User: The target is the Spaetzle domain-containing protein of Lymnaea stagnalis.

Target sequence: MECCPSETHYIHPRAGISRGGWLLEIYRDERTMQKFYQTACKDDVRDQPCHYIKHEYQPASRCVQRFSYVYAFVRFFNVSENFRLDYIRVKSSCSCELDLTLQDEIELH

Starting nanobody, numbered sequentially: QVQLQESGGGLVQPGGSLRLSCAASGTNANLDVMGWYRQAPGKERELVASIISEGYIFYAESVEGRFTISRDNVKNTLYLQMNSLKPEDTAMYYCRDERSGSWGQGTQVTVSS

Co-folded model of the target and the binder:
């Protein structure tokens, strides 16, 4: 029983997002595909109230997609450059966040 | 030299929908790596969605499940279908040809009650 159910899959992306927020091409050829573990919130869970917390807090809760960075063999699309190791963003977990300032605004009597 | 022109922006109420278009023209209209970006006042421009050949699509977490990127290669046009719009989606939206680095001039999307 999870507060924010998620799914973990290996993915084989052709592109990733750098630390700076830019799109990077991920190297691949016939023999090599870069694989990454990604843990995503289930579609019906993302941005929805969390399960298994006190009922009064559920309206101020949200299941949030978290990210981490992993090394990948990448380059910018728009230049002639060699591939290099750099970080790309991957979905790493789905966690519950509470915003108690929203609790004050959400409580309608 | 690729020239890009966005259209389809406008004012919409929360929960509404808009479809943005990005028409490409110029010496190379190959749209094999394209992205939609947005910039809200006082914030950095951020990637919203991208498409790399058929079948490879990225969405920003904040729009996943609500926005759909697509491409019509016959018309050399990139689309962004935006559903269930929220006030935080208010921004100037830009398309970009990632290969050339070219930007369009942008189209304003405003979501308010």
């Amino acid at each position: 029983m999870e507060c924010c159910p998620s799914e973990t899959h290996y993915i084989h992306p052709r592109a990733g997002i750098s630390r700076g927020g830019w799109l990077l091409e991920i190297y691949r050829d016939e023999r090599t595909m870069q694989k990454f573990y990604q843990t995503a919130c289930k579609d019906d869970v993302r941005d929805q109230p969390c399960h298994y917390i006190k009922h009064e807090y559920q309206p101020a809760s949200r299941c949030v997609q978290r990210f981490s960075y992993v090394y990948a063999f990448v380059r910018f699309f728009n230049v002639s450059e060699n591939f290099r190791l750099d970080y790309i963003r991957v979905k790493s977990s789905c966690s519950c966040e509470l915003d108690l300032t929203l609790q004050d605004e959400i409580e309608l009597h | 030299q690729v020239q890009l022109q966005e259209s389809g922006g406008g004012l919409v109420q929360p929960g509404g929908s808009l479809r943005l278009s990005c028409a490409a023209s110029g010496t190379n209209a190959n749209l094999d790596v394209m992205g939609w970006y947005r910039q809200a006042p006082g914030k950095e421009r951020e990637l919203v969605a991208s498409i790399i050949s058929e079948g490879y699509i990225f969405y920003a977490e904040s729009v996943e499940g609500r926005f759909t990127i697509s491409r019509d290669n016959v018309k050399n046009t990139l689309y962004l279908q935006m559903n269930s719009l929220k006030p935080e989606d208010t921004a100037m939206y830009y398309c970009r040809d990632e290969r050339s680095g070219s930007w369009g001039q942008g189209t304003q999307v405003t979501v308010s009650s």

All structures and binding outcomes here come from computational prediction rather than measurement.

The binder's Val33, in CDR1, rests against target Phe77. Should p.Val33Thr be considered a gain-of-binding mutant?

Advisor: No, it is predicted to lose binding. The mutant has no reliable pose, so its contacts are unknown. Threonine's hydroxyl may suit the aromatic neighbor less than valine's methyl.

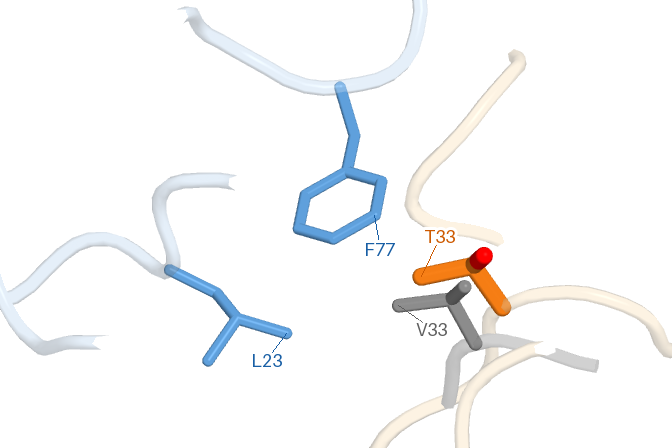
Mutation p.Val33Thr near target Leu23 and Phe77, with the old side chain gray, the new one orange and target residues blue. The close-ups each come from a single predicted structure, whose polar contacts are dashed; the discussion ignores those that don't recur across predictions.

User: Binder Tyr56, in CDR2, touches target Pro13 and Arg14. Is p.Tyr56Asp enhancing, neutral or detrimental?

Advisor: Enhancing, in the prediction, so it becomes the current lead. Asp56 leaves Pro13 but still touches Arg14 and hydrogen-bonds to its backbone, which may explain the gain.

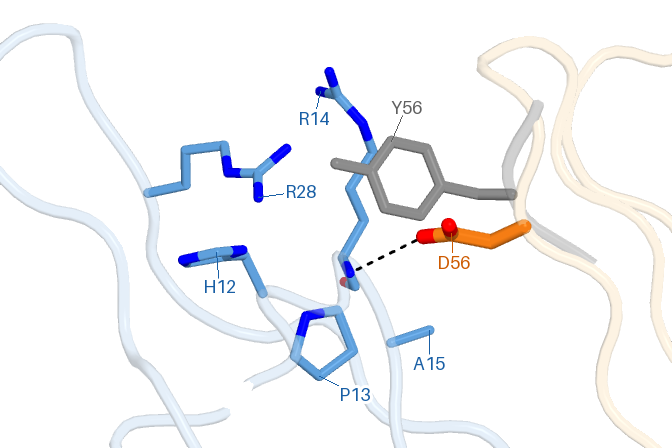
Mutation p.Tyr56Asp with target Pro13, Arg14 and Ala15.

User: Is p.Val33Met, at the binder's contact with target Phe77, harmful or helpful?

Advisor: Harmful, the model suggests. Methionine still meets Phe77 and binder Phe58 gains target Gly16, but binder Trp103 loses target Trp22. The longer side chain may nudge the binder out of place.

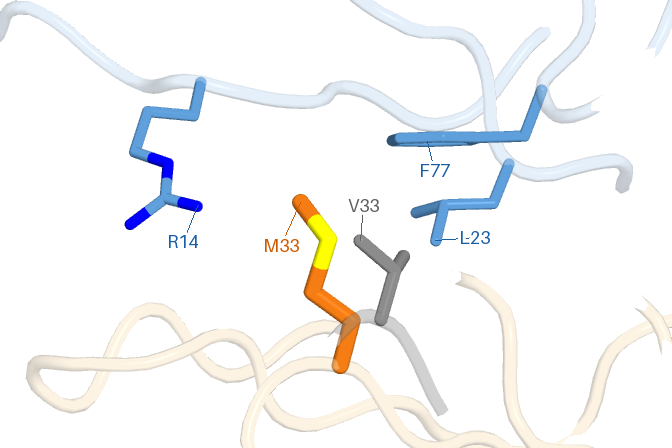
Mutation p.Val33Met with target Arg14, Leu23 and Phe77.

User: Binder Glu54, in CDR2, forms a salt bridge with target Arg14. Does p.Glu54Asn gain binding?

Advisor: Yes, it gains predicted binding and joins Asp56 in the current lead. Asn54 touches Arg14 without a salt bridge, while binder Glu64 gains one with target Arg46. With Asp56 nearby, a second acid may be unnecessary.

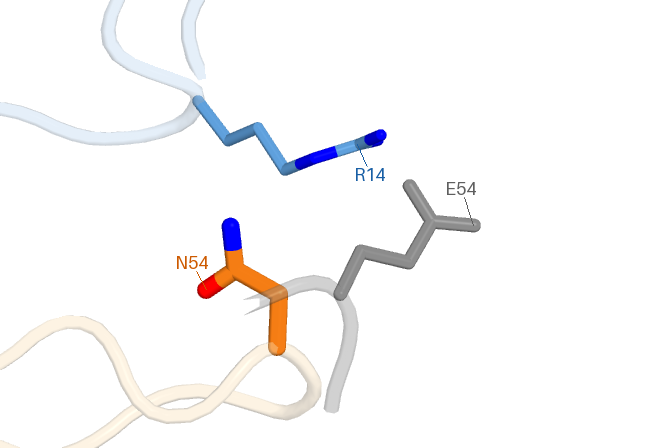
Mutation p.Glu54Asn with target Arg14.

User: Binder Phe58, in CDR2, lies against target Ala15 and Ile17. How would you classify p.Phe58Val?

Advisor: Strongly enhancing, as modelled, and the current lead takes it on. Val58 keeps both partners and adds target Leu23. Binder Tyr37 gains a hydrogen bond to Leu23's backbone, and binder Leu47 and Ile52 gain target Leu23 and Phe77, respectively. Binder Tyr59 loses a backbone hydrogen bond to target Arg89, and the bridge to target Arg46 goes too. Removing the ring probably lets the hydrophobic surfaces sit closer.

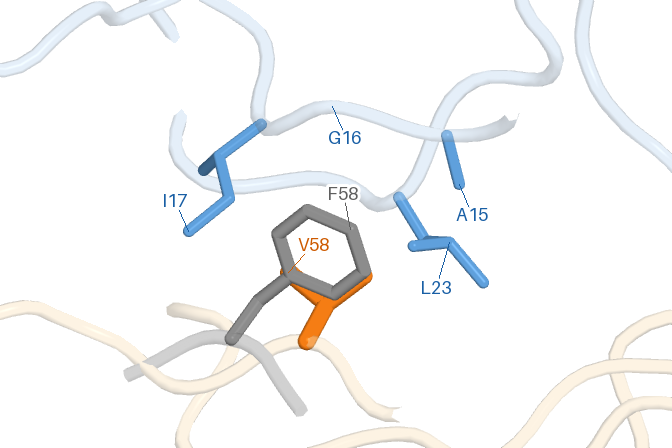
Mutation p.Phe58Val with target Ala15, Gly16, Ile17 and Leu23.

User: Binder Ser50, in CDR2, touches target Leu23. Does p.Ser50Ile harm or help?

Advisor: It is predicted to do substantial harm. Ile50 keeps Leu23, but the binder shifts. Its Tyr37 and Leu47 lose hydrogen bonds to the target backbone, and its Arg99 nears the like-charged target Arg14. Isoleucine is probably too bulky here.

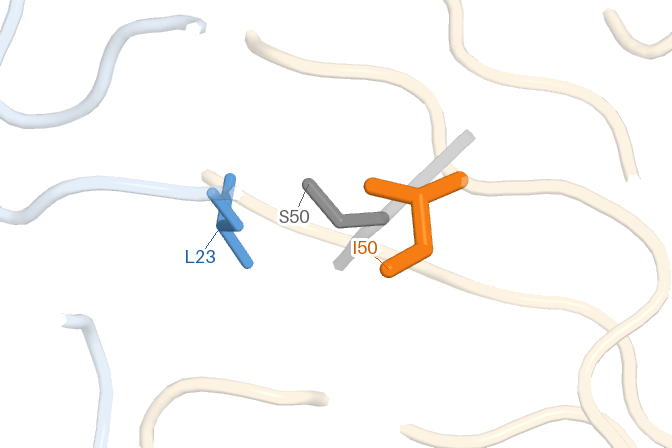
Mutation p.Ser50Ile with target Leu23.

User: Binder Arg99, in CDR3, only grazes target Phe77, Asn78 and Val79. Is p.Arg99Phe a gain-of-binding mutant?

Advisor: No, predicted binding falls sharply. Phe99 settles against Phe77, but binder Val58 loses target Ala15. Arginine may contribute something that its light contacts don't reveal.

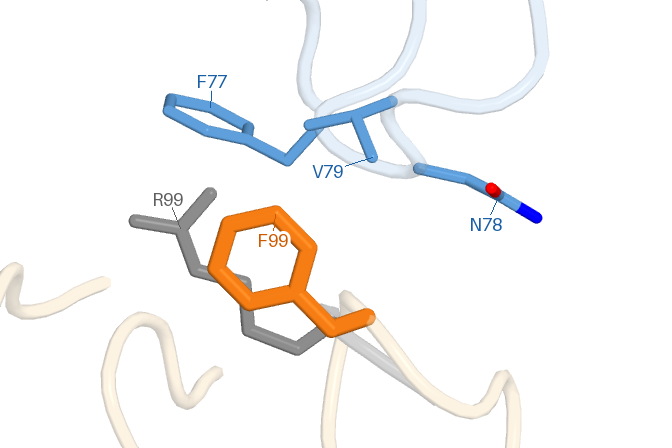
Mutation p.Arg99Phe with target Phe77, Asn78 and Val79.

User: Binder Glu98, in CDR3, touches target Leu23 and shares a backbone hydrogen bond with target Asn78. How does p.Glu98Tyr affect affinity?

Advisor: The computed effect is strongly detrimental. Tyr98 touches target Leu23 and Phe77, but the hydrogen bond disappears and binder Arg96 loses target Trp22. Accommodating the ring may displace CDR3.

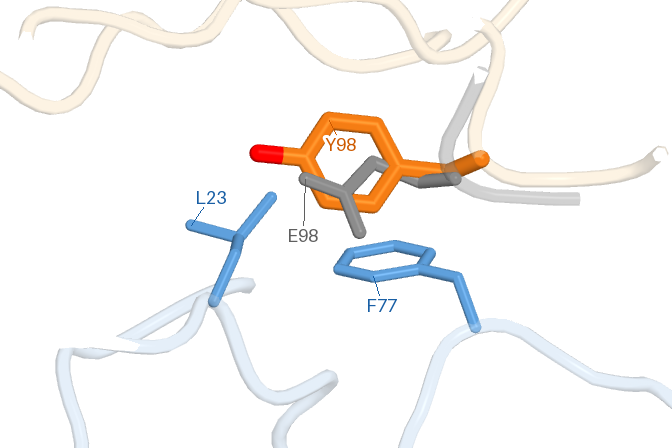
Mutation p.Glu98Tyr with target Leu23 and Phe77.

User: In the current lead, binder Asp56 forms a salt bridge with target Arg14. Is the reversion p.Asp56Tyr harmful or helpful?

Advisor: Neither, in the prediction, so Asp56 stays. Tyrosine touches target Pro13, Arg14 and Ala15, while binder Ile52 loses Ala15. Its packing may offset the lost bridge, and aspartate's earlier advantage seems to depend on the surrounding residues.

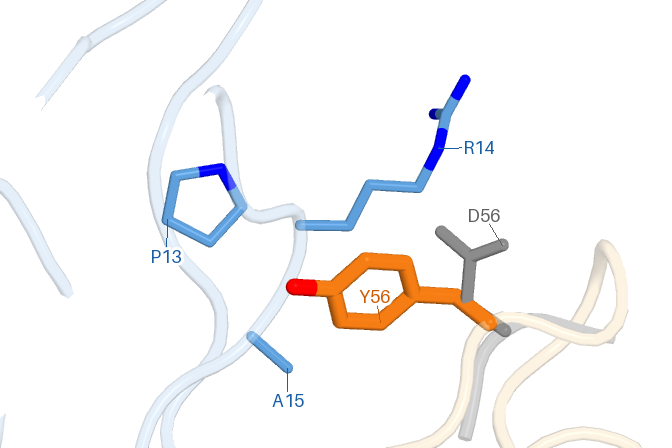
Mutation p.Asp56Tyr with target Pro13, Arg14 and Ala15.

User: Does p.Ser50Tyr, at the binder's contact with target Leu23, gain binding?

Advisor: No, the model predicts a large loss. Tyr50 touches target Leu23 and Ala15, hydrogen-bonding to the latter's backbone, and new salt bridges form elsewhere. Yet, as with isoleucine, binder Tyr37 and Leu47 lose their hydrogen bonds and binder Arg99 approaches target Arg14. Bulk here seems to pry the framework away.

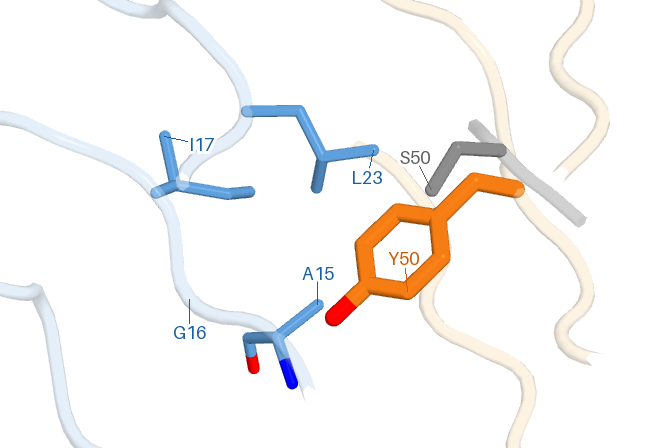
Mutation p.Ser50Tyr with target Ala15, Gly16, Ile17 and Leu23.

User: Binder Gly101, in CDR3, just brushes target Asn78. Is p.Gly101Arg enhancing, neutral or detrimental?

Advisor: Neutral, as computed, so Gly101 stays. Arginine forms a salt bridge with target Glu81, but a bridge at the interface's edge may be worth little in competition with water.

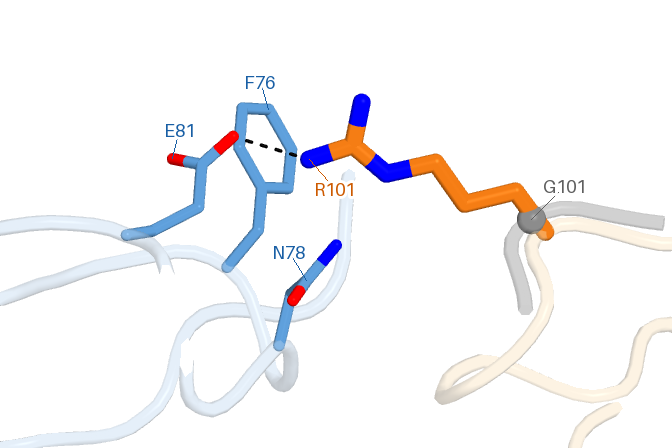
Mutation p.Gly101Arg with target Phe76, Asn78 and Glu81.

User: Is p.Arg99Met, where the binder skims target Phe77, Asn78 and Val79, harmful or helpful?

Advisor: Very harmful, the prediction suggests. Met99 contacts Phe77, but binder Ile52 loses target Arg14, and both it and binder Val58 lose target Ala15. A long, flexible side chain alone apparently cannot replace arginine.

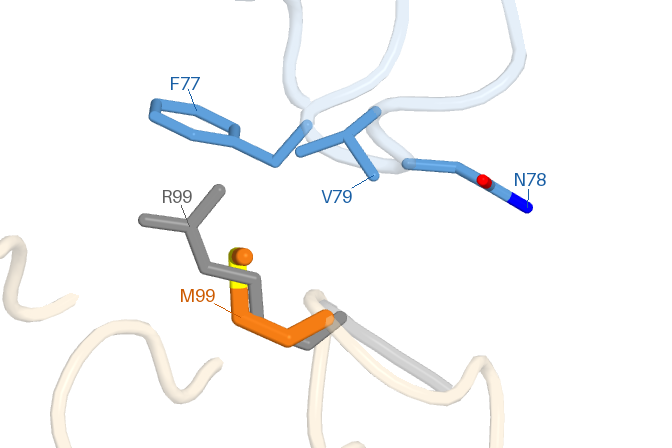
Mutation p.Arg99Met with target Phe77, Asn78 and Val79.

User: Binder Ile52, in CDR2, touches target Arg14, Ala15 and Phe77. Does p.Ile52Leu count as a gain of binding?

Advisor: No, predicted binding is about the same, and Ile52 stays. Leucine keeps Arg14 and Ala15 but not Phe77, suggesting that this last contact is dispensable.

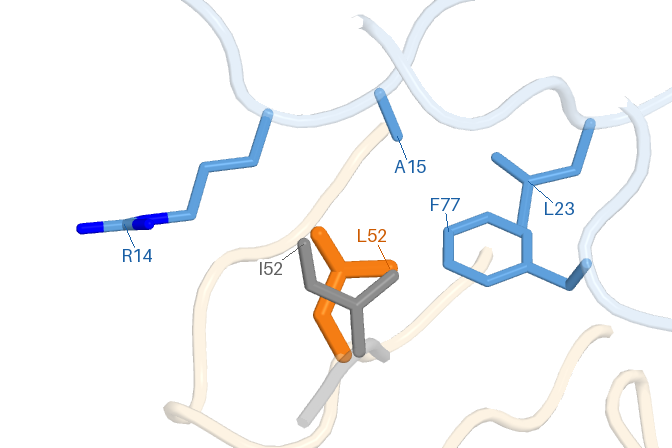
Mutation p.Ile52Leu with target Arg14, Ala15, Leu23 and Phe77.

User: How would you classify p.Arg99Ile, at the binder's light contact with target Phe77, Asn78 and Val79?

Advisor: Strongly detrimental, as modelled. Ile99 meets Phe77, but binder Ile52 loses target Ala15 and binder Asp56 loses its bridge to target Arg14. Again, a hydrophobic residue here seems to unsettle CDR2.

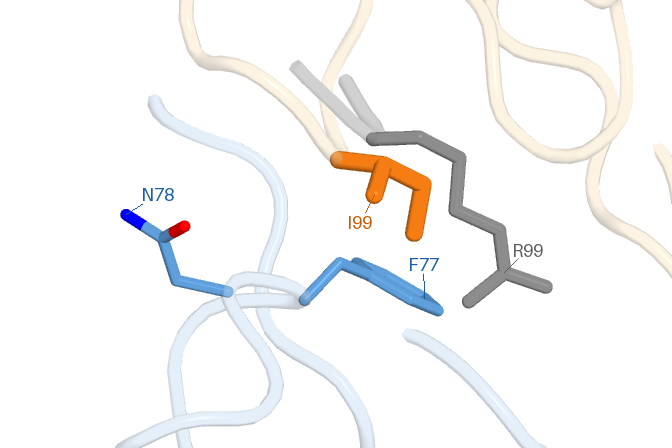
Mutation p.Arg99Ile with target Phe77 and Asn78.

User: And p.Arg99Lys, beside those same target residues: harmful or helpful?

Advisor: Neither, by prediction, so Arg99 stays. Lysine lightly touches target Phe77 and Asn78, and binder Glu61 loses some packing with target Arg89. CDR2 keeps its contacts, suggesting that positive charge or polarity is what matters at this position.

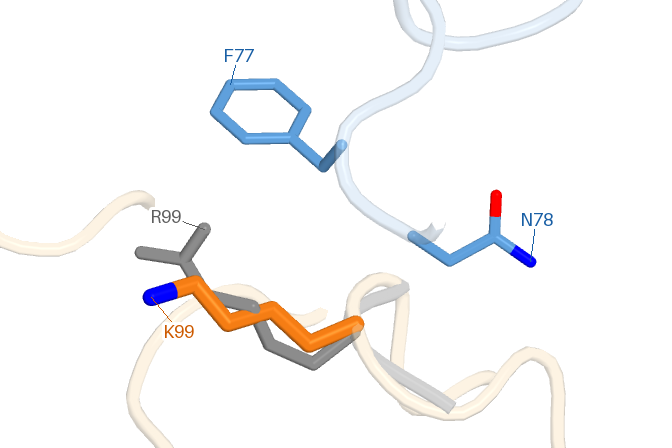
Mutation p.Arg99Lys with target Phe77 and Asn78.

User: Does p.Arg99Val, at that same glancing contact, gain binding?

Advisor: No, predicted binding drops steeply. Val99 scarcely reaches target Asn78, binder Ile52 loses target Arg14, and binder Val58 loses target Ala15. Since valine doesn't press on target Phe77, the likelier common cause is losing the long, charged side chain.

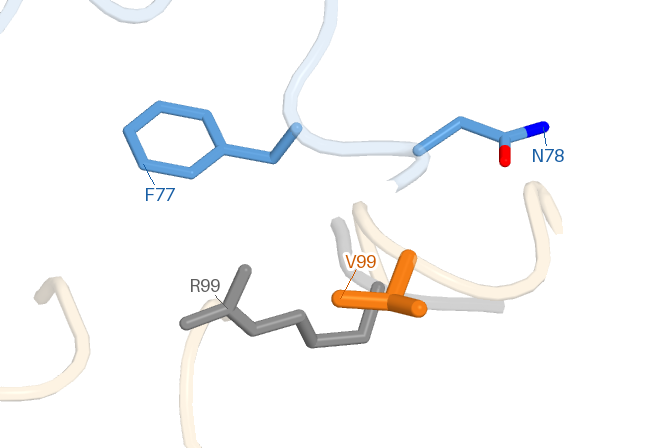
Mutation p.Arg99Val with target Phe77 and Asn78.

User: Binder Glu98 meets target Leu23 and the backbone of target Asn78. Is p.Glu98Lys enhancing, neutral or detrimental?

Advisor: It is predicted to be strongly detrimental, with no dependable pose from which to read contacts. As tyrosine also fares badly, glutamate's shape or charge may help hold CDR3 in place.

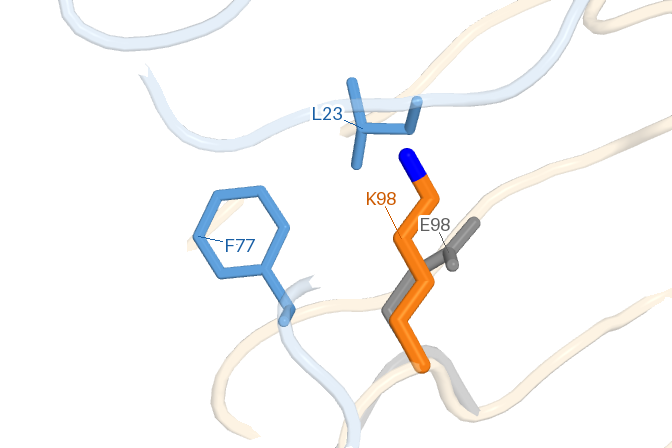
Mutation p.Glu98Lys laid onto the current lead's pose, with target Leu23 and Phe77.

User: Is p.Val33Tyr, where the binder meets target Phe77, harmful or helpful?

Advisor: Harmful, in the model. Tyr33 keeps Phe77, but binder Ile52 loses it and binder Val58 loses target Ala15. Together with threonine and methionine, this suggests the site prefers something both small and nonpolar.

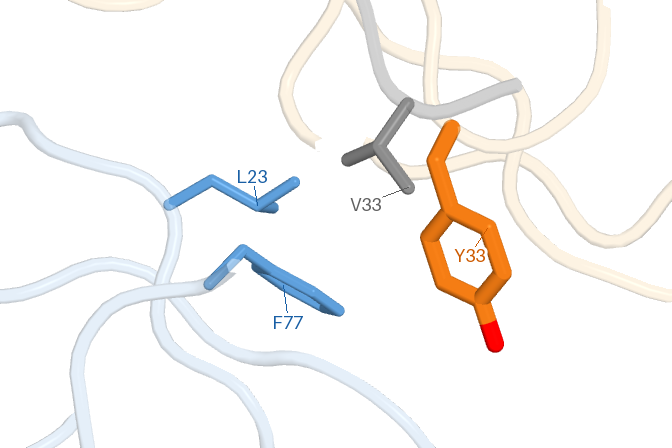
Mutation p.Val33Tyr with target Leu23 and Phe77.

User: Which design is best overall?

Advisor: The one carrying p.Glu54Asn/p.Tyr56Asp/p.Phe58Val. It has a confidently modelled interface and is predicted to bind far better than the starting nanobody.

Its sequence: QVQLQESGGGLVQPGGSLRLSCAASGTNANLDVMGWYRQAPGKERELVASIISNGDIVYAESVEGRFTISRDNVKNTLYLQMNSLKPEDTAMYYCRDERSGSWGQGTQVTVSS

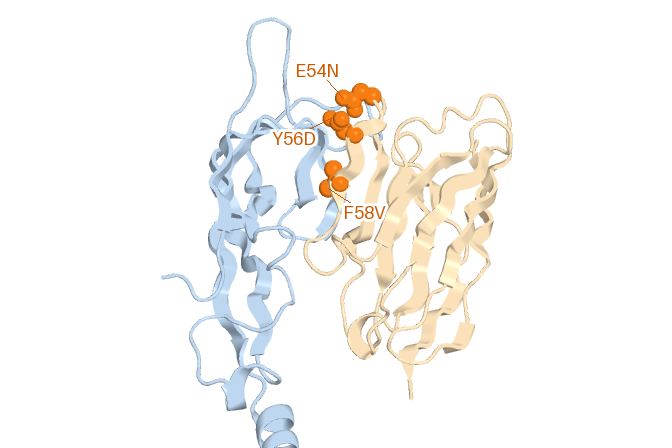
The final complex, with the target pale blue, the binder pale orange and side chains that differ from the start as orange spheres.

User: What does this target want from a binder?

Advisor: The predictions favor compact side chains against the target's hydrophobic surface of Ala15, Ile17, Leu23 and Phe77. On the binder, that means valine at 33 and 58, serine at 50, and isoleucine or leucine at 52. Near target Arg14, they favor binder Asn54 over glutamate, with aspartate or tyrosine at 56. In CDR3, they favor Glu98 and a long, positively charged residue at 99.

The binder's framework also carries the modelled interface, though it was never mutated. Its Tyr37 and Leu47 hydrogen-bond to the backbone of target Leu23 and Gly21, its Trp103 touches target Trp22, and its Glu61 and Glu64 pair with target Arg89 and Lys91.

The predictions argue against bulk at binder positions 33, 50 and 58, threonine at 33, tyrosine or lysine at 98, and hydrophobic residues at 99. A new local contact often comes with losses elsewhere, so they favor side chains that let the whole binding face stay seated.